# Side-chain swaps in a minibinder against translation initiation factor IF-1

The surface this binder covered on translation initiation factor IF-1 was mostly β-strands and their connecting loops, with a short helix at one edge. It mixed exposed hydrophobic and aromatic side chains with arginines and aspartates.

Target sequence: MIHEGLITESLPNGMFRVCLDNEDLILGYISGRIRRSLIRILPGDRVKIEISRYDSTRGRIIYRLRNKDSND

Starting binder, 80 residues: QLDIDVTARIDEKKKIVFLDIDGKTYKYTLILKEFFKDDRTTVYAIQPADEKDGPVNFLVKNKKGLFLFDEDDNFARVPQ

All structures and binding effects here were computed, and none was measured. Each design was built on the best design so far, and swaps were carried forward only where stated.

## 1. D72W

The binder's Asp72, in a loop, formed a salt bridge with target Arg60. Introduced into the binder, D72W lowered the predicted affinity. Trp72 found no stable partner, which suggested that a bulky, uncharged ring was a poor match for this polar spot.

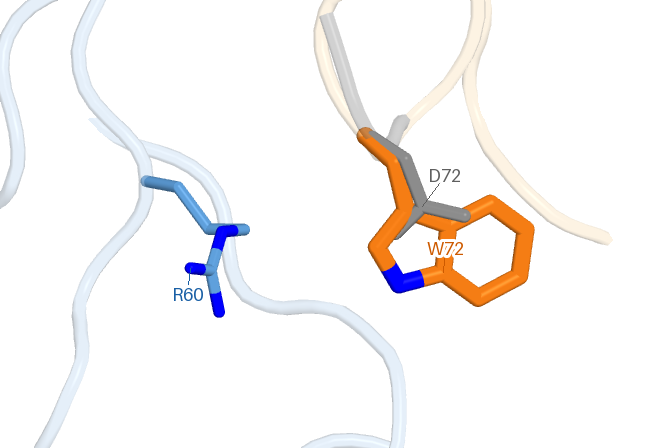
D72W beside target Arg60, with the old side chain gray, the new one orange and the target blue. Each close-up shows one of several predicted models, with close polar atoms joined by dashes; the description keeps to bonds found in a majority of the models.

## 2. F75D

Phe75, on binder strand 7, rested against target Tyr54. In terms of predicted binding, F75D was a large step backward from the starting design. The binder could no longer be placed reliably, probably because a small carboxylate could not replace ring-against-ring packing.

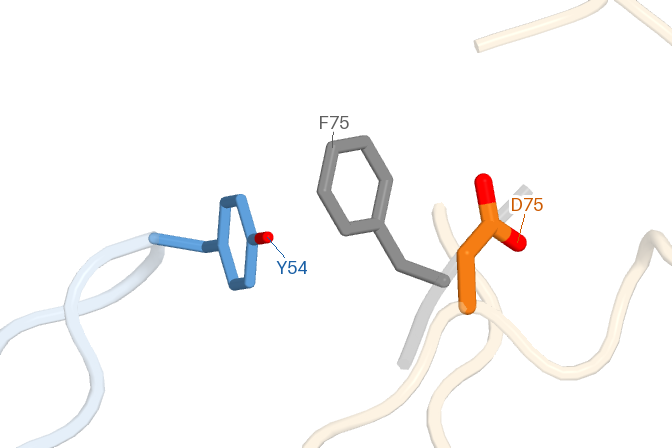
F75D beside target Tyr54.

## 3. V60Q and E71R

Val60, on binder strand 5, touched target Asp55 and Arg58, while the binder's loop residue Glu71 made a backbone hydrogen bond to target Tyr29. If V60Q and E71R were made, binding would be expected to suffer badly. No trustworthy arrangement of the complex emerged. Added positive charge near an arginine-rich surface was a plausible cause, but so was losing the valine's packing.

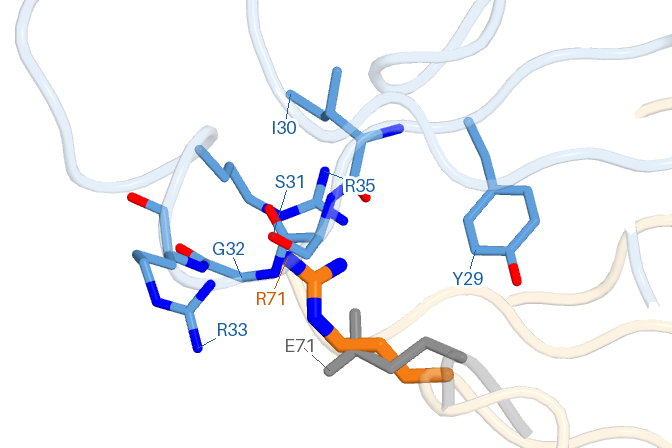
E71R, laid onto the earlier design's pose, near target Tyr29, Ser31, Arg33 and Arg35.

## 4. F36I

Phe36, on binder strand 3, lay against target Thr57. Once introduced, F36I gave a much weaker predicted affinity. The binding geometry became uncertain, leaving no new contacts to interpret. Since isoleucine is also hydrophobic, the ring's reach or flat shape seemed to matter.

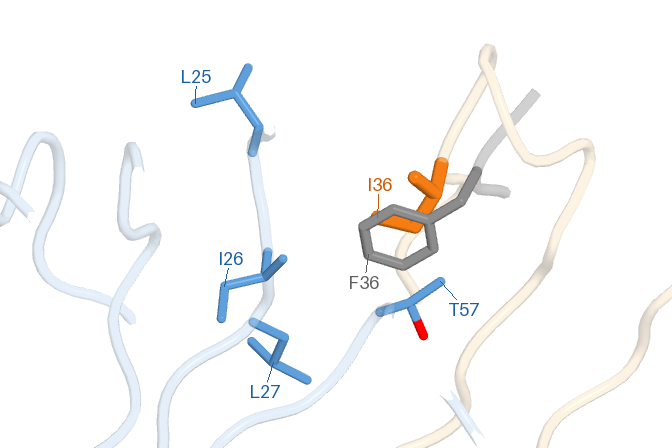
F36I near target Leu25, Ile26, Leu27 and Thr57.

## 5. I31V and E71R

Ile31, on binder strand 3, covered target Pro12 and Met15, and binder Glu71 had its backbone hydrogen bond to target Tyr29. For modelled binding, I31V with E71R was a major setback from the starting design. Again the complex could not be placed with confidence. A second poor result cast suspicion on Arg71, although it was never tested alone and shortening Ile31 could also have hurt.

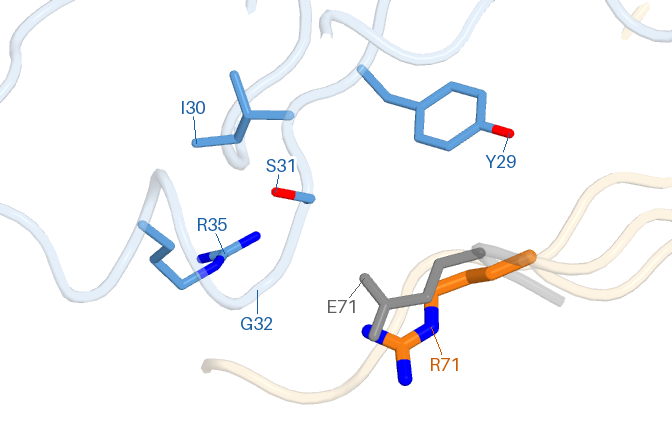
E71R near target Tyr29, Ile30, Ser31, Gly32 and Arg35.

## 6. D39K

Asp39, in a binder loop, hydrogen-bonded to target Ser56 and leaned on Thr57. If D39K were made, binding would be expected to improve greatly, and this became the best design so far.

Lys39 formed a salt bridge with target Asp24 while lying along Ser56 and Thr57. Elsewhere, binder Phe36 reached target Ile26, binder Phe69 reached target Asp55, and binder Asp38 came near the similarly charged target Asp24. Lysine probably suited the site because its long stem preserved packing while its tip complemented the acid.

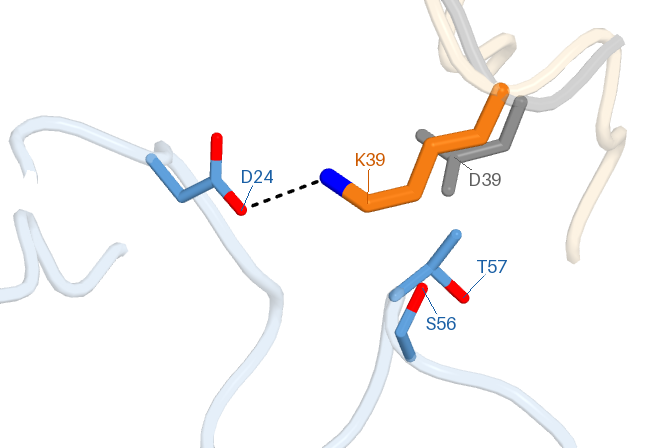
D39K with target Asp24, Ser56 and Thr57.

## 7. F36E and D53Y

Binder Phe36 now sat against target Ile26 and Thr57, whereas the binder's loop residue Asp53 only grazed target Arg35 and Arg36. Introduced together, F36E and D53Y sharply reduced the predicted affinity.

Glu36 kept Thr57 but lost Ile26, and binder Lys39 lost its bridge to target Asp24. Tyr53 gained a backbone hydrogen bond to Arg35. Putting a charge against a hydrophobic patch was the likelier problem, though the swaps were not separated.

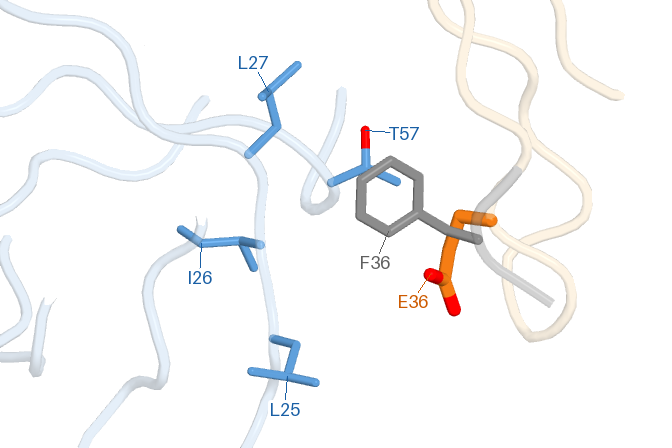
F36E near target Leu25, Ile26, Leu27 and Thr57.

## 8. D72E

This swap lengthened the binder's loop acid that paired with target Arg60. In terms of predicted binding, D72E was neither a gain nor a loss against the best design so far. Glu72 held no lasting contact, so the salt bridge looked dispensable. The earlier tryptophan penalty may instead have reflected bulk or lost negative charge.

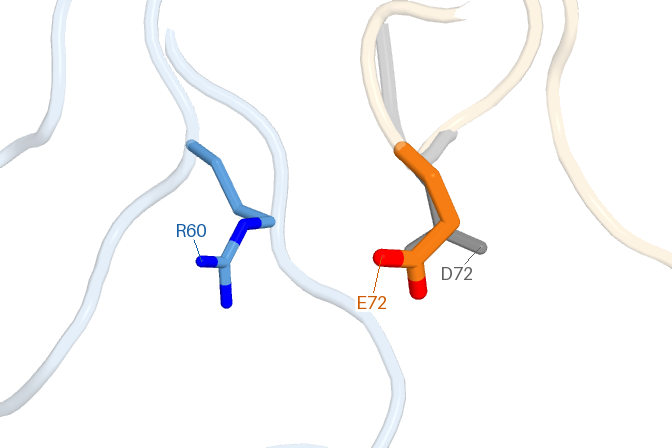
D72E beside target Arg60.

## 9. K52P and V56L

Both positions lay in a binder loop, where Lys52 had no regular partner and Val56 only brushed target Asn13, Met15 and Arg35. With K52P and V56L made, binding was predicted to improve, and both were carried forward alongside D39K.

Leu56 settled against target Met15, while Pro52 only skimmed Asn13. The longer hydrophobic side chain probably closed a gap, and proline may have stiffened the loop, but neither could be credited alone.

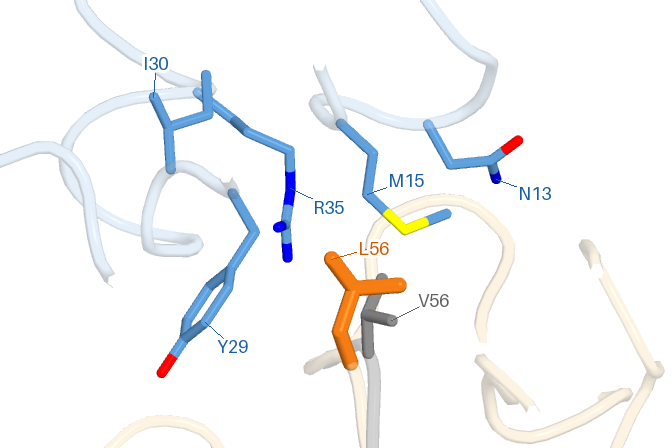
V56L among target Asn13, Met15, Tyr29, Ile30 and Arg35.

## 10. L32Q and F36I

On binder strand 3, Leu32 nestled among target Leu11, Met15 and Leu27, and Phe36 covered target Ile26 and Thr57. Introducing L32Q and F36I severely compromised the computed affinity.

Gln32 retained only Leu11, and Ile36 only Thr57. Thinner hydrophobic coverage was the likely cause, even though binder Val43 picked up target Leu27. F36I had already done badly alone, so the glutamine's share remained unclear.

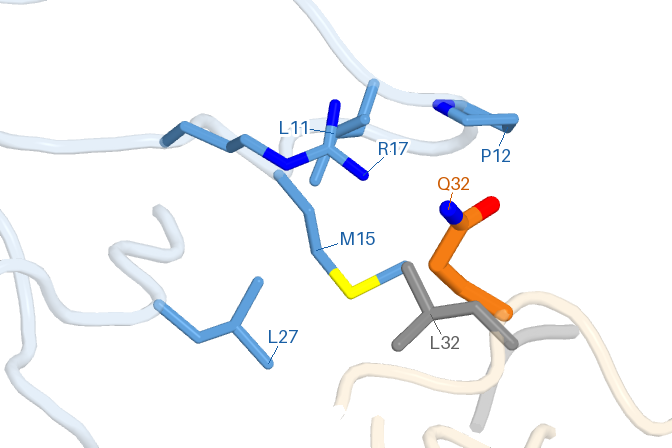
L32Q among target Leu11, Pro12, Met15, Arg17 and Leu27.

## 11. E34I

Glu34, on binder strand 3, made a salt bridge with target Arg17. For predicted binding, E34I was level with the best design so far. Ile34 lay against Arg17 instead, and several contacts shifted around the target's helix. Arginine's hydrocarbon stem can accept a nonpolar neighbour, and the charge pair apparently contributed little overall.

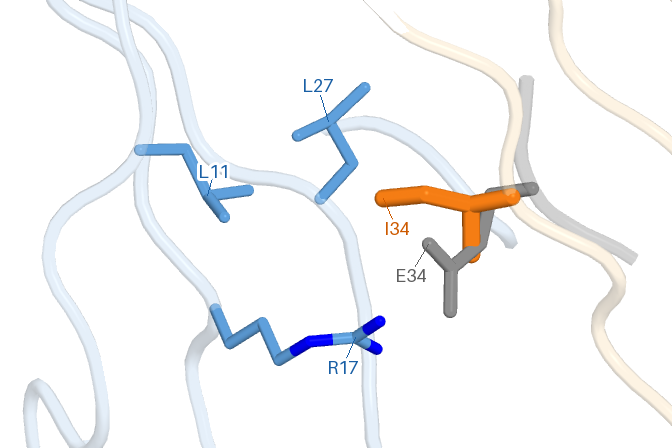
E34I with target Leu11, Arg17 and Leu27.

## 12. F58L

Phe58, on binder strand 5, spanned target Leu27, Tyr29 and Arg58. If F58L were made, binding would be expected to weaken greatly.

Leu58 reached only Arg58, and binder Val43 lost its own contact with that arginine. Binder Leu56 now met target Tyr29, without making up the loss. A broad aromatic face seemed necessary to cover this patch.

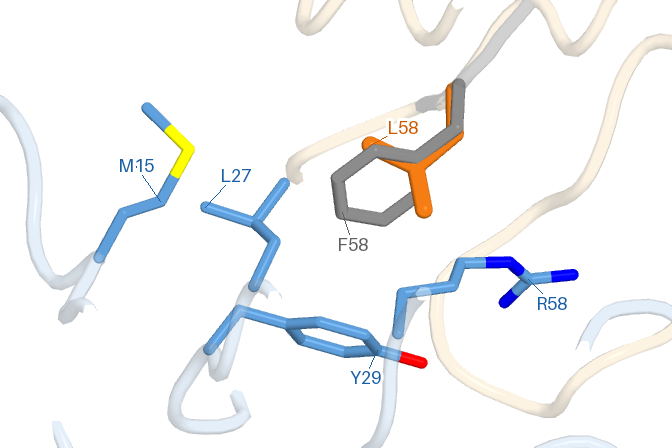
F58L among target Met15, Leu27, Tyr29 and Arg58.

## 13. K61R and F75Y

Lys61, on binder strand 5, had no persistent target contact, while binder Phe75 met target Tyr54. Introduced together, K61R and F75Y left the predicted affinity about the same. Arg61 stayed unengaged, Tyr75 kept the Tyr54 contact, and binder Leu56 picked up target Arg35. Both swaps apparently preserved the relevant chemistry.

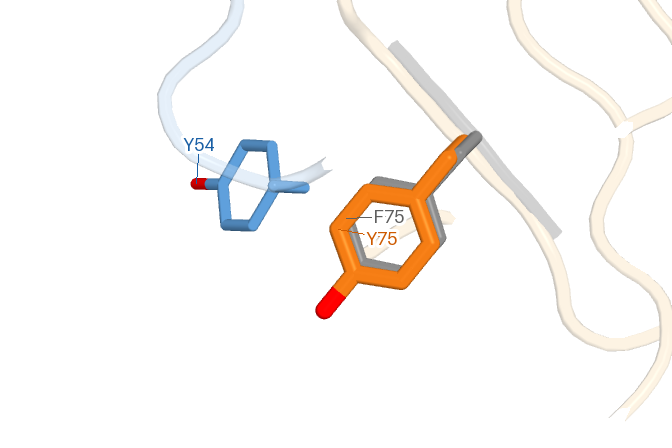
F75Y beside target Tyr54.

## 14. F75W

Here a larger ring replaced binder Phe75 opposite target Tyr54. In terms of modelled binding, F75W brought no clear gain or loss. Trp75 rested on the same tyrosine, which suggested there was room for extra bulk but nothing more for it to grip.

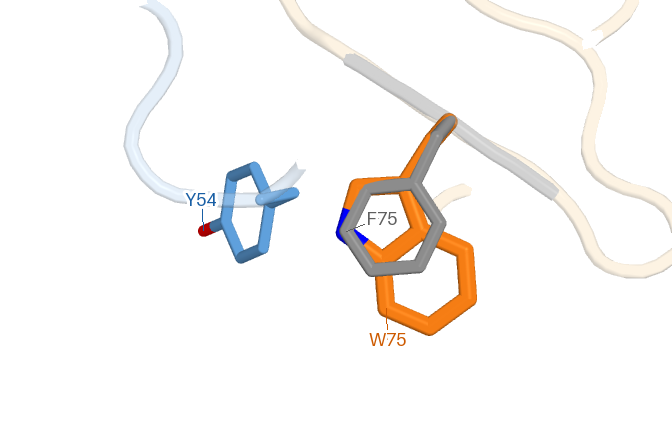
F75W beside target Tyr54.

## 15. F75Y

This design only added a hydroxyl to binder Phe75, the partner of target Tyr54. If F75Y were made alone, binding would be expected to stay much the same. Tyr75 maintained the packing. With aspartate the only poor variant here, the aromatic ring looked like the useful feature.

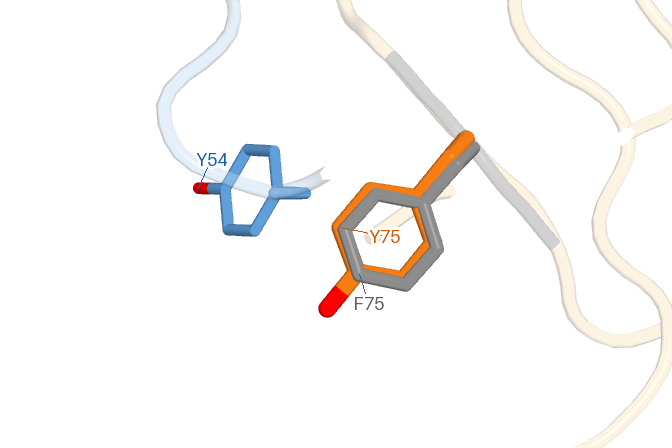
F75Y next to target Tyr54.

## 16. Y28H

Tyr28, on binder strand 3, made no sustained contact with the target. Placed in the binder, Y28H roughly conserved the computed affinity. His28 was equally uninvolved, probably because the position lay outside the interface. Binder Leu56 again met target Arg35 without evident benefit.

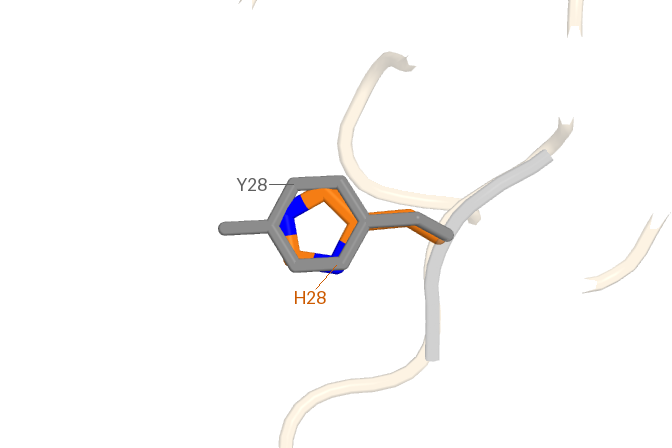
Y28H, with no target residue near enough to draw.

## 17. Q1D and D38E

The binder's N-terminal Gln1 hydrogen-bonded to target Tyr54, and its loop residue Asp38 sat near another acid, target Asp24. For predicted binding, Q1D with D38E was on a par with the best design so far.

Neither new residue held a contact, while binder Lys39 gained hydrogen bonding to target Ser56. Relief of repulsion may have offset the lost bond, or both may have mattered little.

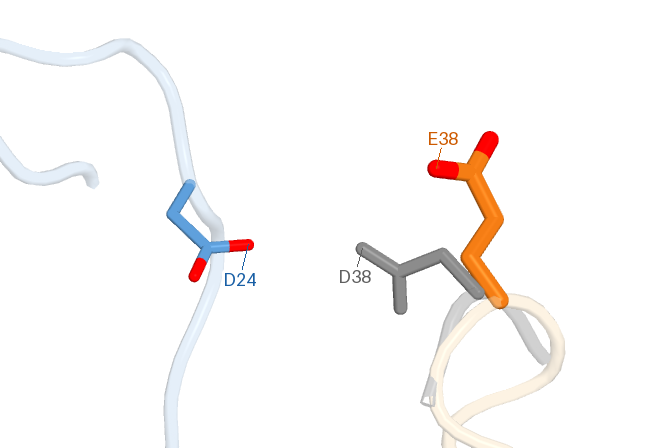
D38E beside target Asp24.

## 18. K39T and F58S

Binder Lys39 paired with target Asp24 and lay along Ser56 and Thr57, while binder Phe58 covered target Leu27, Tyr29 and Arg58. With K39T and F58S made, binding was predicted to be far weaker.

Thr39 lost the salt bridge and scarcely reached Ser56 and Thr57, and Ser58 only grazed Arg58. Both side chains were probably too short for their sites, though their separate costs were unknown.

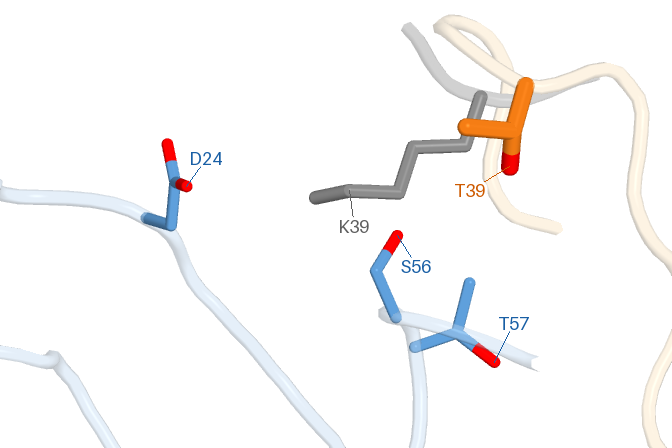
K39T with target Asp24, Ser56 and Thr57.

## 19. E34N

A shorter, neutral amide replaced binder Glu34, the salt-bridge partner of target Arg17. Introduced into the binder, E34N gave an essentially unchanged predicted affinity. Asn34 made only marginal contact with Arg17, supporting the inference that this charge pair was optional.

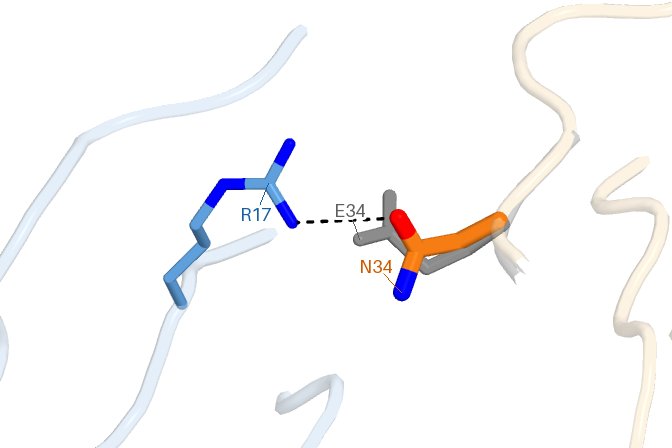
E34N beside target Arg17.

## The best design and what the target favors

The best overall was design 9, which carried D39K, K52P and V56L and ranked far above the start in predicted binding.

Final sequence: QLDIDVTARIDEKKKIVFLDIDGKTYKYTLILKEFFKDKRTTVYAIQPADEPDGPLNFLVKNKKGLFLFDEDDNFARVPQ

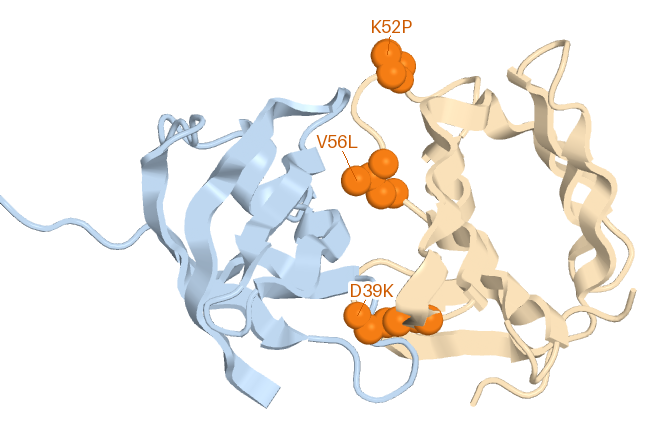
The final complex, with the target pale blue, the binder pale orange and the side chains that differ from the start as orange spheres.

The predictions favored aromatic residues at three binder positions: Phe36 against target Ile26 and Thr57, Phe58 across target Leu27, Tyr29 and Arg58, and phenylalanine, tyrosine or tryptophan at 75 against target Tyr54. The best design also covered target Met15 with the aliphatic Ile31, Leu32 and Leu56, the last arriving with Pro52, although none of these was tested alone.

Among charged residues, the clearest preference was for lysine at binder position 39, facing target Asp24. The salt bridges from binder positions 34 and 72 could be lost at little predicted cost. Binder Asp73 paired with target Arg58 but was never varied.

The predictions argued against replacing the interface rings with aliphatic or polar side chains, and against tryptophan at binder position 72. More tentatively, they favored keeping glutamate over arginine at binder position 71, which in the final design formed a salt bridge with target Arg35.